Substitutions in an antibody against ThiS

The target is the thiamine biosynthesis protein ThiS from Anaerococcus: MVLINGKEVKIKNEISLYEFLKENKFDPHFVAVEVNQELVKRENFKNFLVKDGYKVEVFSFVGGG

The starting antibody Fv, numbered sequentially along each chain, is: VH: EVHLVESGGALVKPGGSLKLSCAASGFNFRRAMMSWVRQTPDKRLEWVATIDIISLGTYYPDSVKGQFTISRDNAKNTLYLQMSSLKSEDTAMYYCSIYINPTMAYWGQGTSVTVSS VL: DVLMTQTPLSLPVSLGDQASISCKSSQSLDDDDDDHHIEWYLQKPGQSPKLLVYKVSNLASGVPDRFSGSGSGTDFTLKISRVEAEDLGTYYCFQISLDWYAFGGGTKLEIK

Predicted complex (target, then binder):
């Protein structure tokens, strides 16, 4: 189980943060992401592996405050 | 509605420094990803800096890395670009912009920087 | 550095003509799922650029359907089926990558 913005999701295998974001309906080009309270820069999204027990915080501008 | 107003452009001698500002309103500023883009006199457009939401990260092209610094003050709804070691090649109109999903980019009117002896 | 090469640099037209503007990247866009982020902008004299097309082929709000975007890999195209006076100005393509961005050199659409 991985937490994404406090929501539990299942992953079958370790996947890149890039793929994880797309599976969860985020556009990786327009988000900032912390994993376990550490920033992952977008240049590392395709190489950073998401594993069971990780806490992912996704920050996006979605319009209207 | 989104409003972006750039300021601080000036005539500066080579080697000088300048700090640009972008006053913003009409959106949740701290939750915005914002950029600086410049237009040189030959009308070429160049991206020069991006800052993530809540100032979590900054990104620069190699051409200005180490010379320009993007920052923001979320309490004042103001984006900044600190420029140093200015060269004639940095002469341009400087725009701030934001990206709003689904990529409806908004641009200010620009502020003019001239680097000349 | 990735370059976006835009052609032609100047495109003289008569009103009502079709127009086609090409944008080519120096490297294939490195997206495993072919999710390309190419935008097209129009800048009229004295104005900031305005978004026309995003994600290759999606028209921005209020953009007339005489505009269309297409392309994949390294090659992208903006077409105008029937040029109107309001379409005159300079067009730019723009590549959005994860951590860098690049503009094309511009195409001035002008009256013959």
């Amino acid at each position: 189980m991985v937490l994404i913005n406090g929501k539990e999701v299942k992953i079958k295998n370790e996947i890149s943060l890039y793929e994880f974001l797309k599976e969860n309906k985020f556009d990786p080009h327009f988000v900032a992401v912390e994993v376990n309270q550490e920033l992952v820069k977008r240049e590392n999204f395709k190489n950073f592996l998401v594993k069971d027990g990780y806490k992912v915080e996704v920050f996006s501008f979605v319009g209207g405050g | 509605e989104v409003h972006l107003v750039e300021s601080g452009g000036a005539l500066v001698k080579p080697g000088g420094s300048l700090k640009l500002s972008c006053a913003a309103s009409g959106f949740n500023f701290r939750r915005a990803m914002m950029s600086w883009v410049r237009q040189t006199p030959d009308k070429r457009l160049e991206w020069v800096a991006t800052i993530d939401i809540i100032s979590l990260g900054t990104y620069y092209p190699d051409s200005v890395k180490g010379q320009f610094t993007i920052s923001r003050d979320n309490a004042k709804n103001t984006l900044y670009l600190q420029m140093s070691s200015l060269k004639s090649e940095d002469t341009a109109m400087y725009y701030c912009s934001i990206y709003i999903n689904p990529t409806m980019a908004y641009w200010g009117q620009g502020t003019s920087v001239t680097v000349s002896s | 550095d990735v370059l976006m090469t835009q052609t032609p640099l100047s495109l003289p037209v008569s009103l009502g003509d079709q127009a086609s503007i090409s944008c080519k990247s120096s490297q294939s866009l490195d997206d495993d799922d072919d999710d390309h982020h190419i935008e097209w902008y129009l800048q009229k004299p004295g104005q900031s650029p305005k978004l026309l097309v995003y994600k290759v082929s999606n028209l921005a709000s209020g953009v007339p359907d005489r505009f269309s975007g297409s392309g994949s890999g390294t090659d992208f195209t903006l077409k105008i089926s029937r040029v109107e006076a309001e379409d005159l100005g300079t067009y730019y393509c723009f590549q959005i990558s994860l951590d860098w961005y690049a503009f094309g050199g511009g195409t001035k659409l002008e009256i013959k």

All structures and changes in binding described here come from computation, not from measurement.

The first mutant is heavy-chain N101S + P102I, in CDR-H3, where N101 grazes target F61 and P102 has no steady contact. The pair is predicted to help binding. S101 still grazes F61, while I102 packs on target F30, which light-chain I96 leaves, and heavy-chain R31 gains contact with F61. A branched hydrocarbon against an aromatic ring is a plausible source of the gain, though neither substitution is tested alone. Both are carried forward.

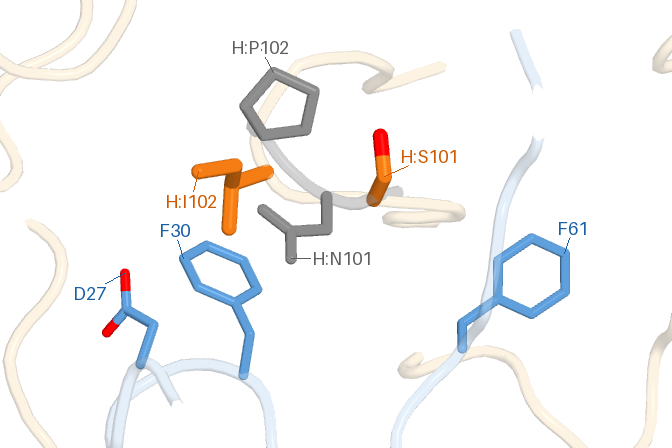
Heavy-chain N101S + P102I with target D27, F30 and F61, showing old side chains in gray, new ones in orange and target residues in blue. Each close-up shows one of several predicted models, with close polar atoms joined by dashes; the text counts only contacts that most of the models share.

Heavy-chain M33Q replaces a CDR-H1 methionine that lies against target F30. It makes for a binder of about the same predicted strength. The glutamine rests on target F61 instead, so one aromatic contact may simply pay for the other. M33 stays.

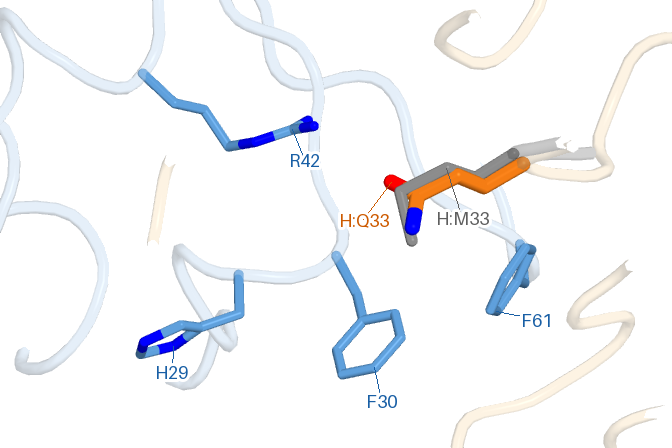
Heavy-chain M33Q with target H29, F30, R42 and F61.

Heavy-chain Y99R changes a CDR-H3 tyrosine that also packs on target F30. The modelled mutant grips the target more firmly than the best design so far. Arginine reaches both F30 and F61, and its long stem and flat, charged tip may suit their ring faces. Among the surrounding shifts, heavy-chain R31 gains a hydrogen bond to the backbone of target G63, and heavy-chain I53 meets F61 as heavy-chain N28 and I100 withdraw from it. Y99R is kept.

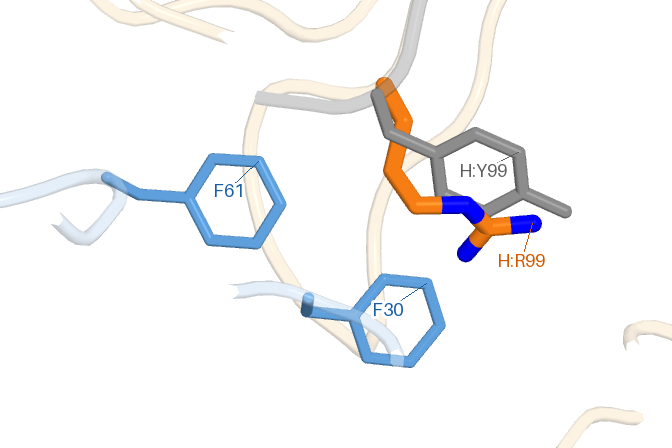
Heavy-chain Y99R with target F30 and F61.

Light-chain D34G removes a CDR-L1 aspartate that only brushes target K22. It is predicted to leave affinity roughly as it is. Glycine makes no steady contact, and heavy-chain R31 loses its contacts with target F61 and G63 while heavy-chain N28 finds target V62. The aspartate probably contributes little, but it remains.

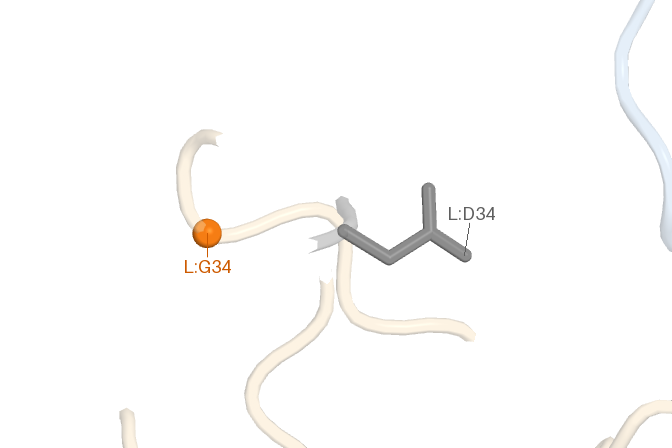
Light-chain D34G, with the old binder laid onto the new pose and no target residue near enough to draw.

Light-chain L98Q alters a CDR-L3 leucine nestled among target Y18, P28, H29, R42, F45 and K46. Of the two, the best design so far is the stronger predicted binder. Glutamine hydrogen-bonds to H29 and to the backbone of P28 and R42, but its packing shrinks to Y18 and R42. Burying an amide means stripping away its water, and the new bonds apparently cannot repay both that cost and the lost fit. Leucine is retained.

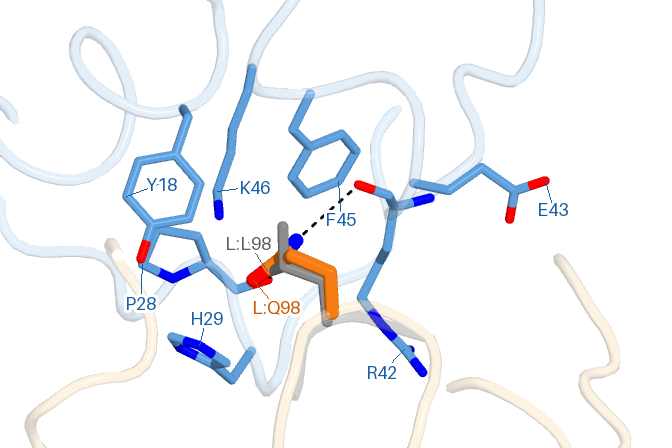
Light-chain L98Q with target Y18, P28, H29, R42, F45 and K46.

Heavy-chain I100D replaces a CDR-H3 isoleucine that now has only glancing contact with target F61. With aspartate here, computed affinity falls sharply. D100 does lie against F61, but a carboxylate is a poor partner for an aromatic face. Heavy-chain R31, I53 and Y59 also lose contacts, suggesting that the isoleucine helps hold the surrounding loops in place. The substitution is dropped.

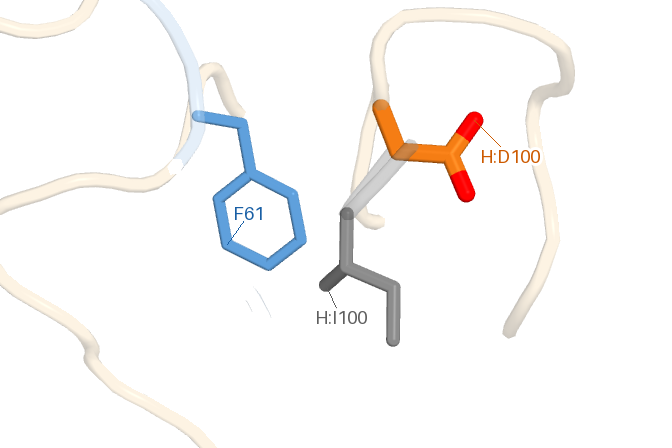
Heavy-chain I100D with target F61.

Heavy-chain D52N + L56F changes CDR-H2, where D52 forms a salt bridge with target R42 and L56 rests on target A32 and F59. The pair is predicted to hurt binding badly. The mutant cannot be placed on the target with confidence, so there are no new contacts to interpret. Loss of the charge or crowding by the ring could be responsible, and neither substitution is kept.

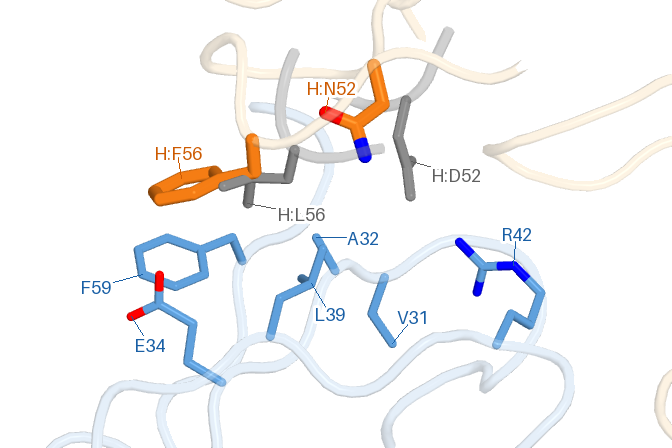
Heavy-chain D52N + L56F with target A32, E34, L39, R42 and F59.

Light-chain H37E replaces a CDR-L1 histidine that hydrogen-bonds to target D27 and packs on H29 and F30. It makes for a weaker binder in the model. Glutamate holds none of these contacts, probably because it lacks a ring for packing and brings negative charge toward D27. H37 stays.

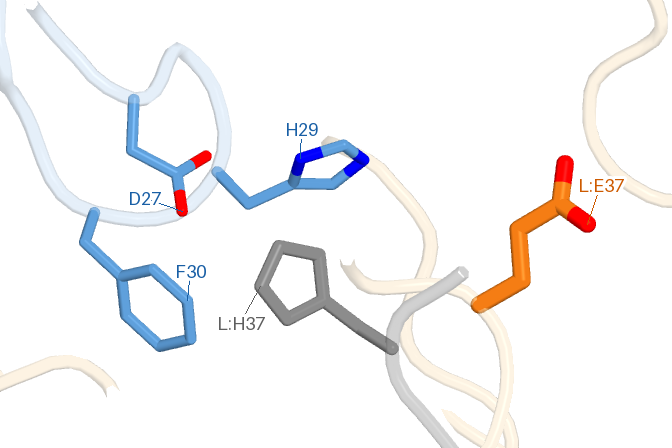
Light-chain H37E with target D27, H29 and F30.

The next mutant is heavy-chain Y59R + light-chain D33L. Y59, in CDR-H2, lies along target K41 and R42 and hydrogen-bonds to the R42 backbone, while D33, in CDR-L1, skims target K22. The mutant is expected to hold the target less firmly than the best design so far. L33 finds target Y18 and E19, but R59 keeps only a faint contact with R42. An arginine beside basic residues seems ill suited to the tyrosine's role, although the leucine may share the blame. Both are set aside.

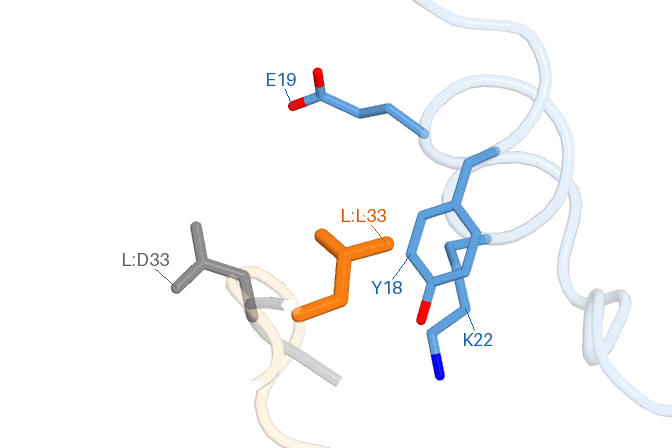
Light-chain D33L with target Y18, E19 and K22.

Heavy-chain R31L + light-chain L98R acts on separate patches. R31, in CDR-H1, hydrogen-bonds to the backbone of target S60, G63 and G64 and packs on F61 and G63, while L98 fills its pocket beside target Y18. The pair is predicted to reduce affinity greatly, and no reliable bound structure emerges. A leucine side chain cannot make those hydrogen bonds, and arginine would bring positive charge close to target R42 and K46. Either could explain the result, and neither is adopted.

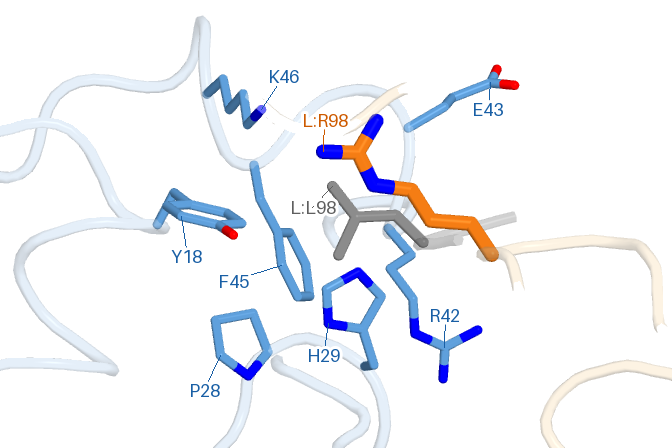
Light-chain L98R with target Y18, P28, H29, R42, F45 and K46.

Heavy-chain I53L reshapes a CDR-H2 side chain that touches target A32, F59, S60 and F61. Neither the mutant nor the best design so far is clearly the better predicted binder. Leucine keeps S60 and F61 and exchanges the others for V31, suggesting that this surface accepts either shape. I53 remains.

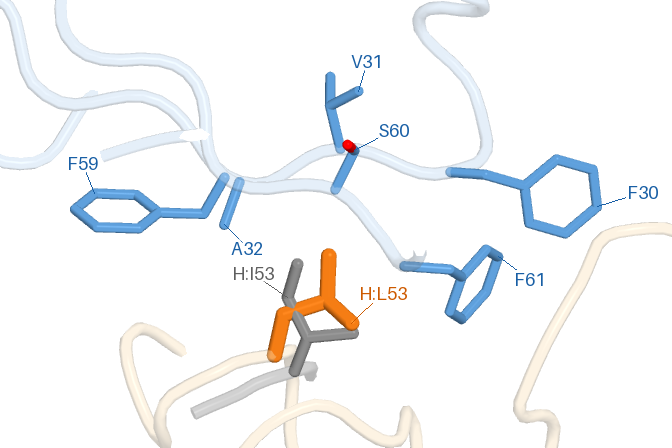
Heavy-chain I53L with target V31, A32, F59, S60 and F61.

Heavy-chain Y59F + light-chain L98F removes the hydroxyl from the tyrosine beside target K41 and R42 and puts a ring in place of the leucine beside target Y18. Computed affinity drops steeply. F59 of the heavy chain loses the backbone hydrogen bond and scarcely reaches R42, while light-chain F98 keeps most of the pocket contacts but misses target F45. The missing hydroxyl, a poorly fitting ring or both may be at fault. The pair is discarded.

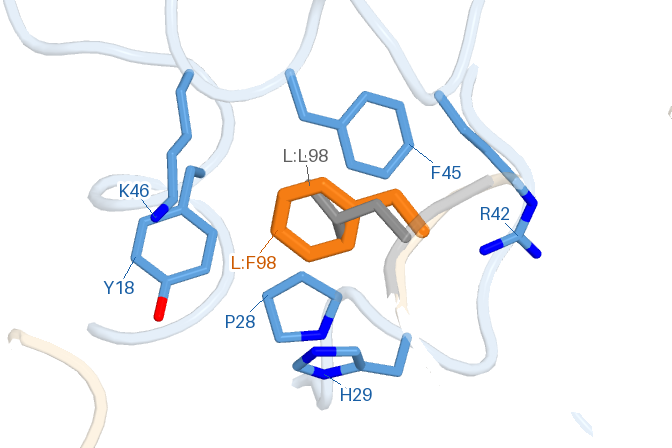
Light-chain L98F with target Y18, P28, H29, R42, F45 and K46.

Heavy-chain L56K replaces the CDR-H2 leucine on target A32 and F59. It is predicted to improve binding. Lysine preserves that packing and adds a salt bridge to target E34. Its hydrocarbon stem apparently does the leucine's work while its tip reaches a complementary charge. L56K is carried forward.

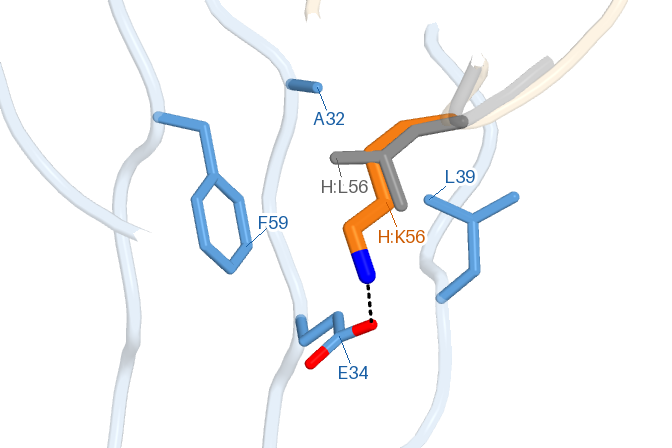
Heavy-chain L56K with target A32, E34, L39 and F59.

Heavy-chain T58Q changes a CDR-H2 residue whose backbone hydrogen-bonds to target K41. It gives an essentially unchanged binder in the model. The bond persists, as might be expected of a contact that does not use the binder's side chain. T58 stays.

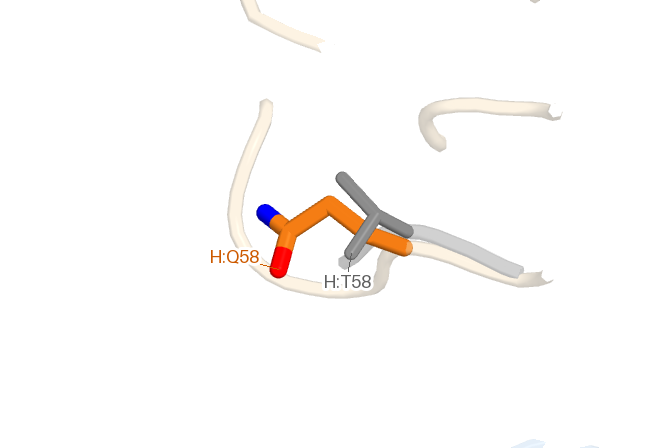
Heavy-chain T58Q, with no target residue near enough to draw.

Heavy-chain I54S + T103S shrinks a CDR-H2 residue resting on target F59 and a CDR-H3 residue with no steady contact. The mutant is predicted to grip more firmly than the best design so far. S54 still touches F59, S103 remains out of contact, and heavy-chain N28 gains target V62. These contacts do not readily explain the gain or assign it to either serine. Both are kept.

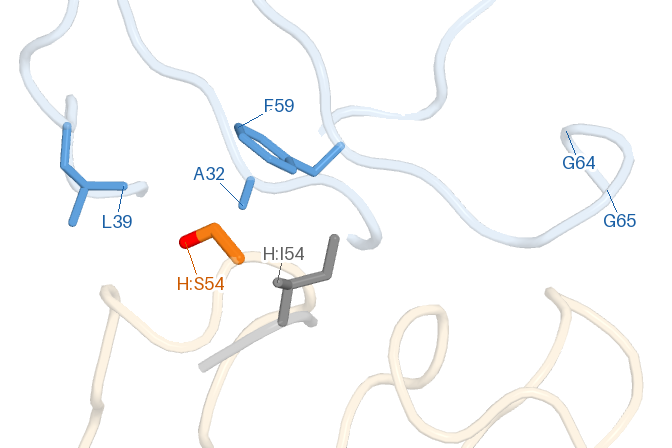
Heavy-chain I54S with target A32, L39, F59, G64 and G65.

Heavy-chain I53L is tried again, now with S54 and K56 nearby and the isoleucine touching target F59, S60 and F61. Predicted affinity is about the same. Leucine holds these contacts and adds V31, again suggesting tolerance of either isomer. Isoleucine is retained.

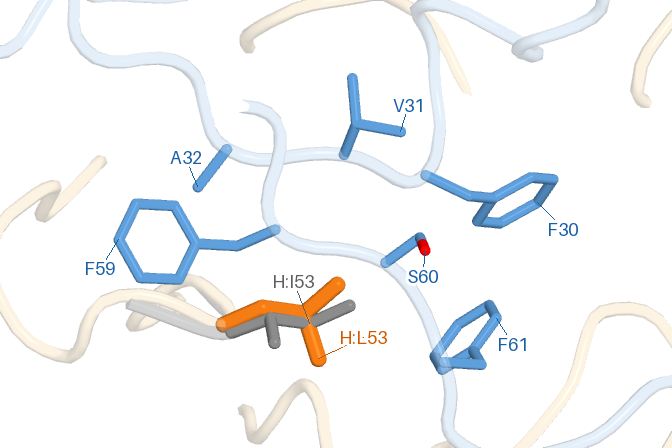
Heavy-chain I53L with target V31, F59, S60 and F61.

The best design overall carries heavy-chain I54S + L56K + Y99R + N101S + P102I + T103S with the light chain unchanged. It has a confidently modelled interface and is predicted to bind far better than the starting design.

Its sequence is: VH: EVHLVESGGALVKPGGSLKLSCAASGFNFRRAMMSWVRQTPDKRLEWVATIDISSKGTYYPDSVKGQFTISRDNAKNTLYLQMSSLKSEDTAMYYCSIRISISMAYWGQGTSVTVSS VL: DVLMTQTPLSLPVSLGDQASISCKSSQSLDDDDDDHHIEWYLQKPGQSPKLLVYKVSNLASGVPDRFSGSGSGTDFTLKISRVEAEDLGTYYCFQISLDWYAFGGGTKLEIK

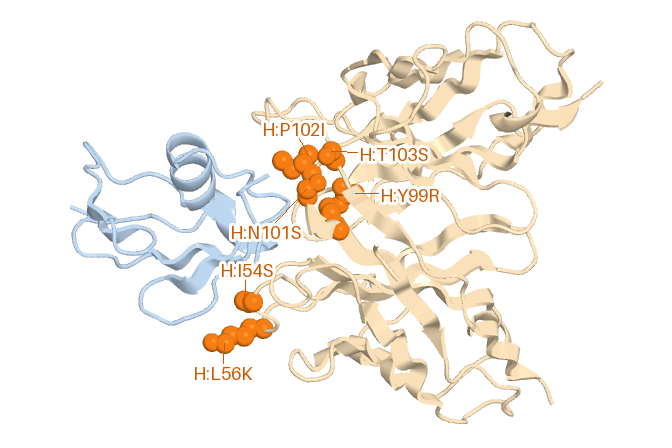
The whole final complex, with the target in pale blue, the binder in pale orange and side chains that differ from the start as orange spheres.

The predictions favor a binder that covers target F30 and F61, with arginine at heavy-chain 99 spanning both rings and isoleucine at 102 against F30. Heavy-chain 53 takes isoleucine or leucine, and 56 benefits from a lysine that reaches target E34. The light chain does best with leucine at 98, in the pocket around target Y18, P28, H29, R42 and K46, and histidine at 37 beside D27. Heavy-chain R31 and Y59, which hydrogen-bond to the target backbone, and D52 appear worth preserving, although each is changed only alongside another residue.

The predictions disfavor acidic side chains at heavy-chain 100 and light-chain 37, and glutamine at light-chain 98, where arginine and phenylalanine are also suspect. Heavy-chain 33 and 58 and light-chain 34 tolerate the alternatives tried. On this target, polar groups seem most useful when they add a partner while preserving the packing already in place.